# Exploring a minibinder's interface, substitution by substitution

The target is a polymerase nucleotidyl transferase domain-containing protein from Flavobacterium.

Target sequence: MEVNIINEIKTIAERYCDHSFFVFGSYITNGKTYGDIDILIIYKTIDHIEQIRRDFQKINSYEIFHLMFLSYEEEEEIKFIKKVEAVDISGNWQL

Starting minibinder: MEPELERELRKALSVAERKHRKFIEMAKEKGISVEEFYRQNGGVEASLASTIYGYFRDDLRDPRKRREILEFLERVGSEPARAVREYILRN

The predicted pose of the binder on its target:
């Protein structure tokens, strides 16, 4: 997998310190296949979603990012991270 | 369908319905339709259905579970259930 992609995602995540960014799905299991990269973003307020989408659109790569958004309360309710075995790439997950 | 999968589906749809209602309230506060709100915030609309798809992605790889999930969503018939069903059929 391209180290530059992971670093670019981490750079975006640093701009949103009260959000937590996770990767899951085929990116984790396959690693080498061009295709969609599944990103789960846990947010406190909904008003940053549009800016985050624009930041990901600026990444110059062949991969398509599928962005999924949950509030902290919604994650606590459905336990998305545990179900898909998502990997924390931001280091911001504290709850 | 396994009872645990049904419980997960009902919970996920409940979360999706609450998110959708919040978006309706936000659109009303802005004086626009919810359709216009989704158009202006495209990532928000796609996130709703794709998040549920992502949650069940491994289950959807099993042809039996995929069929059961699609039938369940059709039977429920709510707006979030229809959106998720359409997303699954496209992907």
């Amino acid at each position: 997998m391209e180290v530059n992609i992971i670093n670019e995602i981490k750079t975006i995540a640093e701009r949103y310190c009260d959000h937590s960014f996770f990767v899951f799905g085929s990116y984790i299991t396959n690693g080498k296949t061009y295709g969609d990269i599944d990103i789960l973003i846990i947010y406190k307020t909904i008003d940053h979603i549009e800016q985050i989408r624009r930041d990901f659109q600026k990444i110059n790569s062949y991969e398509i990012f599928h962005l999924m958004f949950l509030s902290y309360e919604e994650e606590e309710e459905i336990k998305f991270i545990k179900k898909v075995e998502a990997v924390d790439i931001s280091g911001n997950w504290q709850l | 369908m396994e009872p645990e999968l049904e419980r997960e589906l009902r919970k996920a749809l409940s979360v999706a319905e609450r998110k959708h209602r919040k978006f309706i309230e936000m659109a009303k506060e802005k004086g626009i339709s919810v359709e216009e709100f989704y158009r202006q915030n495209g990532g928000v609309e796609a996130s709703l259905a794709s998040t549920i798809y992502g949650y069940f992605r491994d289950d959807l790889r099993d042809p039996r579970k995929r069929r059961e999930i699609l039938e369940f969503l059709e039977r429920v018939g709510s707006e979030p259930a229809r959106a998720v069903r359409e997303y699954i059929l496209r992907n």

All structures and binding outcomes here are computed, not measured.

## Lysine in place of Arg18

The binder's Arg18, on helix 1, forms a salt bridge with the target's Glu77. What should we expect from lysine here?

Probably unchanged binding, so the starting design remains the current lead. Lysine is also positively charged and keeps the bridge.

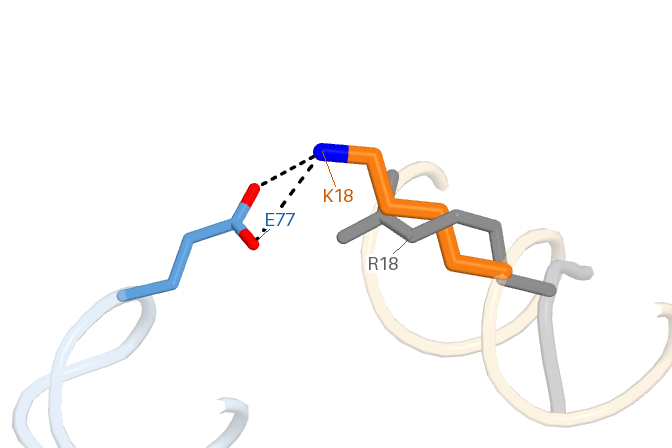
Lysine in place of Arg18 near target Glu77, with the old side chain gray, the new one orange and target residues blue. Throughout, dashed lines are the polar contacts of just the one model drawn; only those that persist from model to model count as bonds in the text.

## Serine in place of Gly43, valine in place of Thr51

Gly43, in a binder loop, grazes target Arg53, while Thr51 on helix 3 rests against target Met68, Leu70 and Phe80. Would this mutant bind any differently?

Essentially no, the prediction says. Ser43 makes no lasting contact, and valine, shaped much like threonine, meets the same residues.

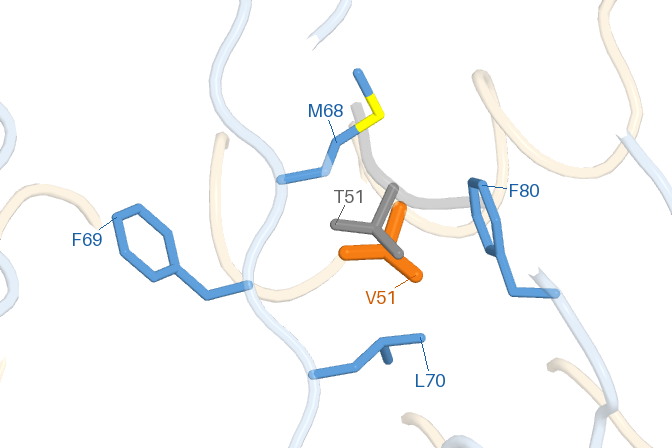
Valine in place of Thr51, with target Met68, Phe69, Leu70 and Phe80.

## Histidine in place of Gly54, aspartate in place of Glu79

The binder's Gly54, on helix 3, skims target Phe24, Met68, Phe80 and Val84. Its Glu79, on helix 5, has no steady target partner. What do these substitutions mean for binding?

Predicted binding is unaltered. His54 settles against target Phe24, Met68 and Phe80, but salt bridges to target Lys83 and Asp38 disappear elsewhere, possibly offsetting the gain.

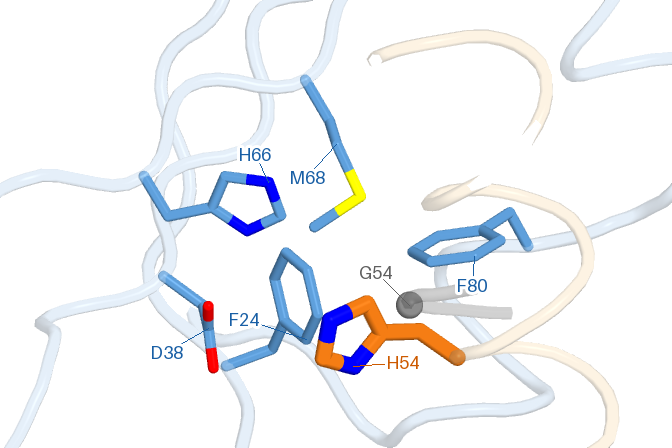
Histidine in place of Gly54, with target Phe24, Asp38, His66, Met68 and Phe80.

## Tyrosine in place of Gly42, glutamate in place of Tyr55

The binder's loop residue Gly42 brushes target Arg53. Tyr55, on helix 3, lies against target Ile78, Phe80 and Lys83 and hydrogen-bonds to the Ile78 backbone. What is the expected outcome?

Predicted binding falls sharply, and the mutant is dropped. It cannot be placed reliably on the target. Trading an aromatic ring for a charge beside hydrophobic residues is a plausible cause, though Tyr42 may contribute.

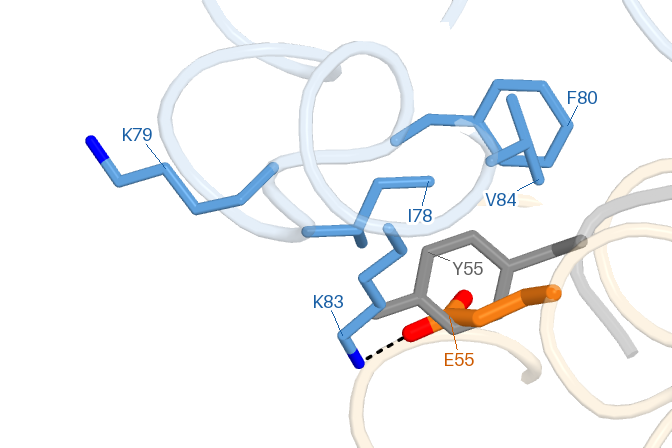
Glutamate in place of Tyr55, with target Ile78, Lys79, Phe80, Lys83 and Val84.

## Glutamine in place of Gly43, isoleucine in place of Val44

The binder's Gly43 just reaches target Arg53, and Val44 on helix 3 leans on target Ile49. Would these larger side chains change binding?

Not appreciably, as modelled. Neither holds a steady contact, suggesting that the packing against Ile49 is dispensable here.

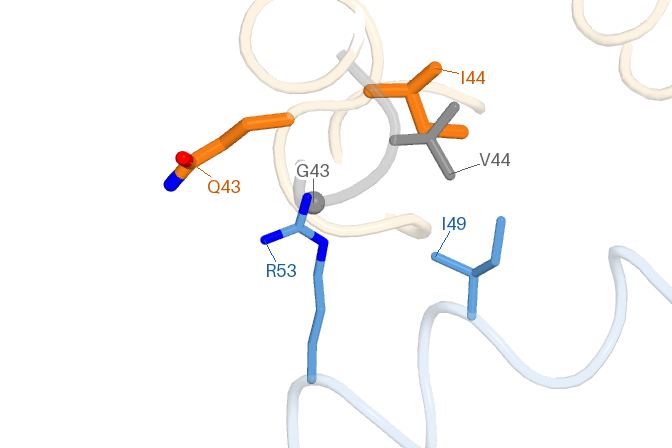
Glutamine in place of Gly43 and isoleucine in place of Val44, with target Ile49 and Arg53.

## Asparagine in place of Gly54

With no side chain, the binder's Gly54 hardly engages target Phe24, Met68, Phe80 and Val84. What does asparagine do for binding?

Computed binding stays level, so glycine stays. Asn54 fits against target Phe24, Met68 and Phe80, but the added contact brings no evident benefit.

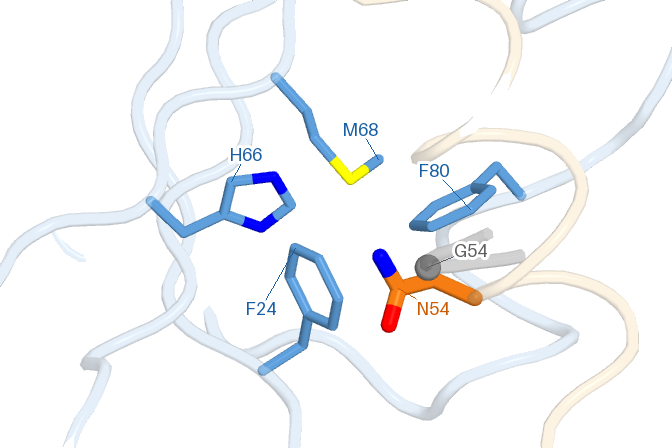
Asparagine in place of Gly54, with target Phe24, His66, Met68 and Phe80.

## Arginine in place of Gln40

Gln40, on the binder's helix 2, makes glancing contact with target Glu50. What should we expect from arginine?

Binding is predicted to be unchanged. Despite its complementary charge, Arg40 also only grazes Glu50 and forms no salt bridge.

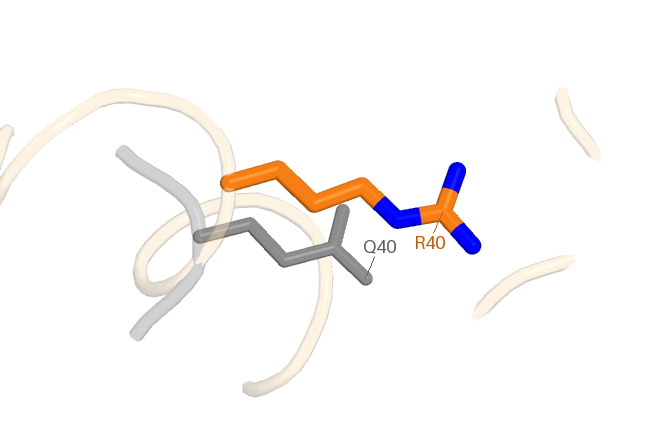
Arginine in place of Gln40, with no target residue near enough to draw.

## Glutamate in place of Gly43, alanine in place of Ser50

The binder's Gly43 brushes target Arg53, as Ser50 on helix 3 does target Met68. Would this pair make a difference?

Essentially none is predicted. Both contacts remain marginal, which probably explains why.

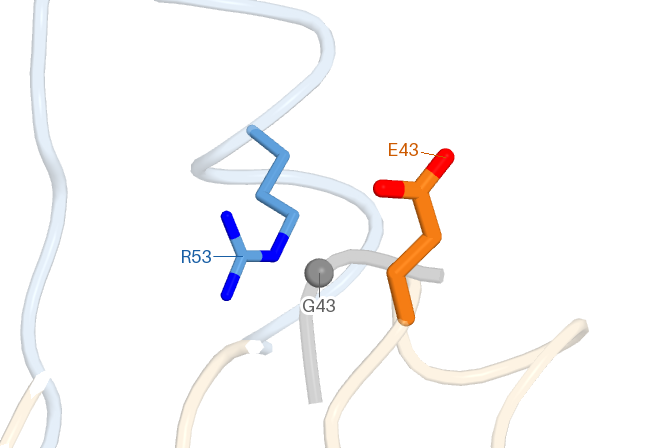
Glutamate in place of Gly43, with target Arg53.

## Tryptophan in place of Phe23, alanine in place of Tyr55

Phe23, on the binder's helix 1, sits against target Ile46, while Tyr55 covers target Ile78, Phe80 and Lys83. How does binding respond?

Predicted binding is reduced, and the mutant is set aside. Trp23 still meets Ile46, but Ala55 reaches only Phe80 and loses the backbone hydrogen bond. The missing tyrosine seems the likelier cause, although neither substitution is tested alone.

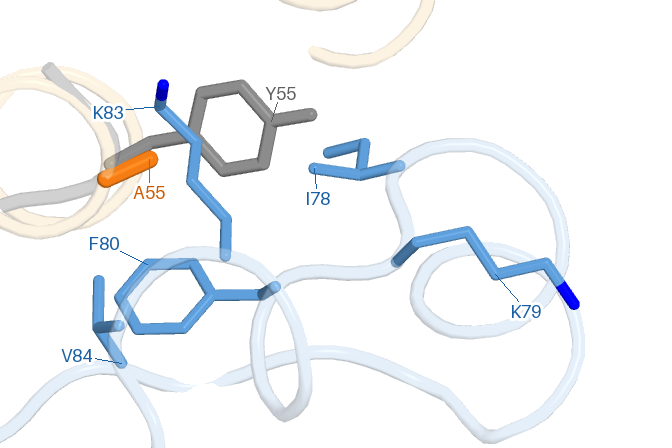
Alanine in place of Tyr55, with target Ile78, Lys79, Phe80, Lys83 and Val84.

## Serine in place of Arg18

The binder's Arg18 pairs with target Glu77. What is the expected effect of a short, neutral serine?

Probably no change in binding. Ser18 has no steady contact, so this salt bridge appears to contribute little, as is common for charge pairs exposed to water.

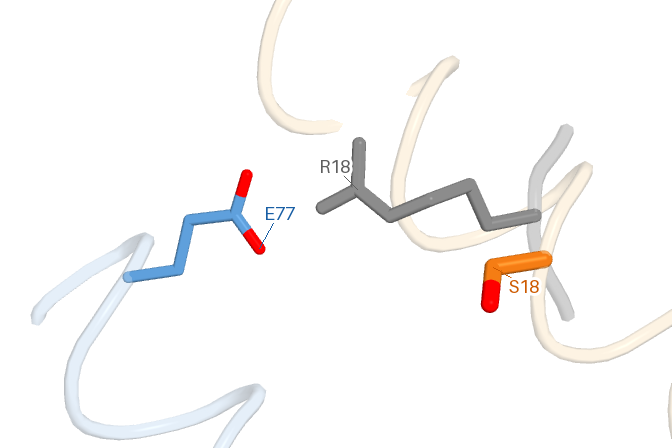
Serine in place of Arg18, with target Glu77.

## Leucine in place of Phe23, threonine in place of Asn41

The binder's Phe23 rests on target Ile46, and Asn41 on helix 2 skims target Glu50. Would this mutant bind differently?

No, it is predicted to bind about equally, and the starting design is still the current lead. Leu23 largely lets go of Ile46 while Thr41 takes it up, perhaps compensating.

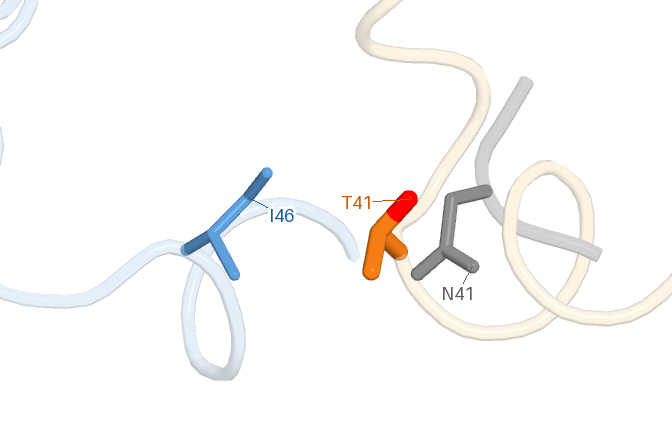
Threonine in place of Asn41 near target Ile46, with the old binder superimposed on the new pose.

## Asparagine in place of Ala12, arginine in place of Lys19

On the binder's helix 1, Ala12 has no steady target contact. Lys19 hydrogen-bonds to target Tyr43 and lies against target Glu74, forming a salt bridge. What follows from changing both?

Predicted binding is enhanced, and this mutant becomes the current lead. Asn12 reaches target Ile78, while Arg19 keeps the bridge and trades Tyr43 for a hydrogen bond to the backbone of target Phe69. Arginine's broad guanidinium group is well suited to holding both partners, but either substitution could be responsible.

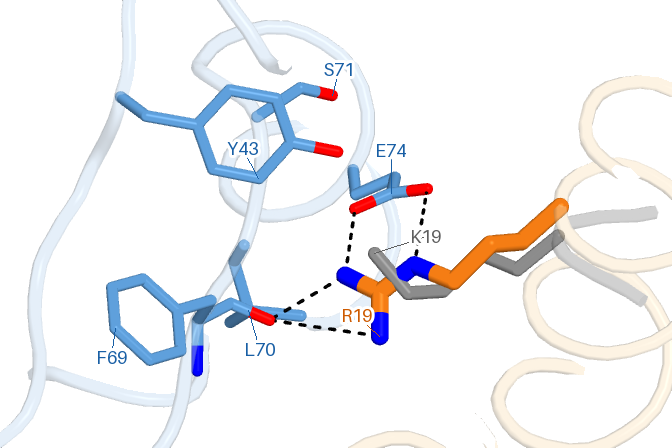
Arginine in place of Lys19, with target Tyr43, Phe69, Leu70, Ser71 and Glu74.

## Tyrosine in place of Arg19, alanine in place of Ser47

The binder's Arg19 links target Glu74 and the Phe69 backbone. Ser47, on helix 3, has no steady partner. What should we expect here?

Much weaker predicted binding, so the current lead stands. Tyr19 looks well connected, packing against target Tyr43 and Glu74 and hydrogen-bonding to both and to the Phe69 backbone. Ala47 grazes target Arg53. These contacts do not readily explain so large a drop, though losing the Glu74 salt bridge may matter.

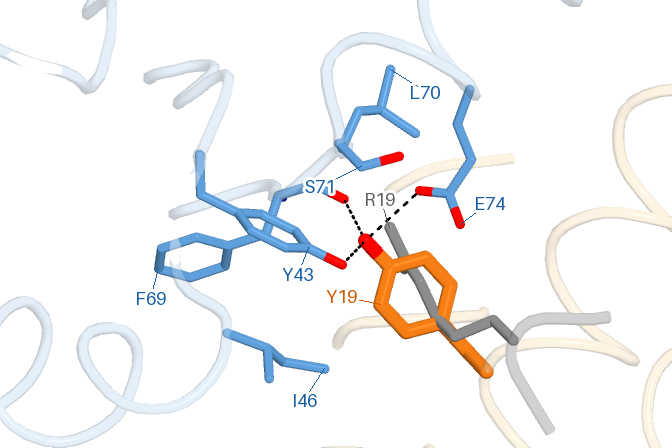
Tyrosine in place of Arg19, with target Tyr43, Ile46, Phe69, Leu70, Ser71 and Glu74.

## Histidine in place of Arg18, glutamate in place of Tyr55

The binder's Arg18 bridges to target Glu77, and Tyr55 lies across target Ile78, Phe80 and Lys83. Would this mutant bind differently from the current lead?

Yes, far more weakly by prediction, and it is discarded. No reliable bound arrangement emerges. Since position 18 tolerated serine and both Glu55 mutants fare badly, suspicion falls on the glutamate.

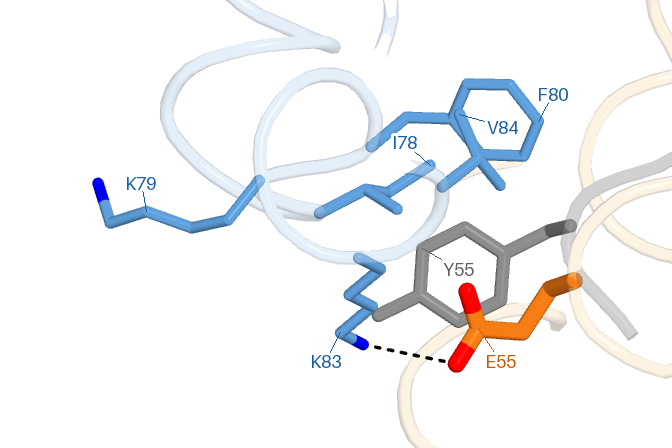
Glutamate in place of Tyr55, with target Ile78, Lys79, Phe80, Lys83 and Val84.

## Lysine in place of Arg18, valine in place of Thr51

In the current lead, Arg18 pairs with target Glu77 and Thr51 rests on target Met68. What is the consequence of replacing both?

Computed binding is enhanced, making this the current lead. Lys18 keeps the bridge and also lies against Glu77. Val51 contacts target Met68, Leu70 and Phe80, and exchanging a hydroxyl for a methyl plausibly suits that oily patch. Both substitutions appeared in neutral mutants earlier, so the gain may depend on their pairing or on Asn12 and Arg19.

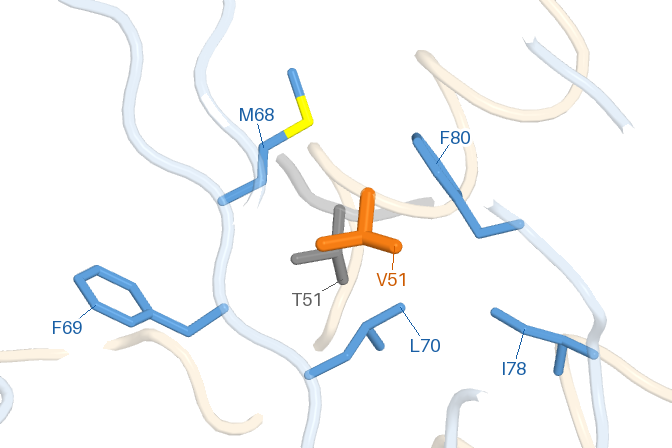
Valine in place of Thr51, with target Met68, Phe69, Leu70, Ile78 and Phe80.

## Asparagine in place of Gly54, alongside Val51

The binder's Gly54 now makes only light contact with target Phe80 and Val84. What is expected of asparagine in this setting?

Predicted binding improves, and the substitution is kept. Asn54 nestles against target Phe24 and Phe80, and binder Ser50 meets target Met68, although Tyr55 loses its hydrogen bond and binder Glu8 its bridge to target Lys83. Asparagine was neutral in the starting design, so the intervening substitutions probably let its packing pay off.

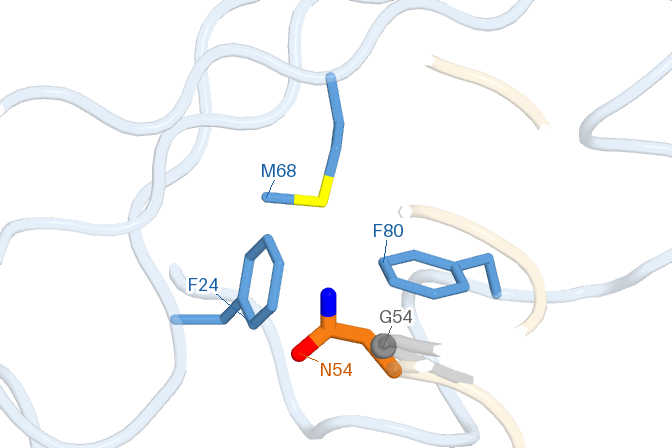
Asparagine in place of Gly54, with target Phe24, Met68 and Phe80.

## What this target wants from a binder

That last mutant is the best overall, with far stronger predicted binding than the start. It carries Asn12, Lys18, Arg19, Val51 and Asn54.

Final sequence: MEPELERELRKNLSVAEKRHRKFIEMAKEKGISVEEFYRQNGGVEASLASVIYNYFRDDLRDPRKRREILEFLERVGSEPARAVREYILRN

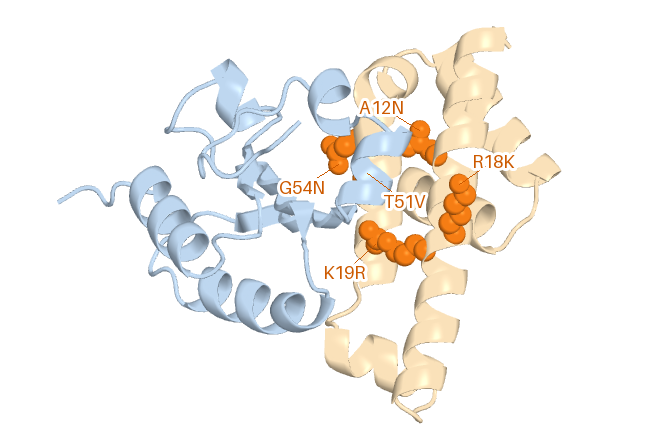
The final complex, with the target pale blue, the binder pale orange and side chains that differ from the start as orange spheres.

The predictions favor a helix 3 that covers the target's hydrophobic patch of Phe24, Met68, Leu70, Ile78 and Phe80. That means an aromatic tyrosine at binder position 55, whose ring seems to matter more than its hydrogen bond, a small nonpolar valine at 51 and, once the other substitutions are present, a compact asparagine at 54.

On helix 1, they favor arginine at 19 to engage target Glu74 and the Phe69 backbone, together with asparagine at 12. Lysine at 18 complements target Glu77, though the starting design tolerates losing that charge. Binder Phe23, Phe37, Asn41 and Val44 gather around target Ile46, but no tested substitution at 23, 40, 41, 43 or 44 comes with a predicted gain.

The predictions argue against glutamate or alanine at 55 and tyrosine at 19, with the caveat that each is tested only alongside a second substitution.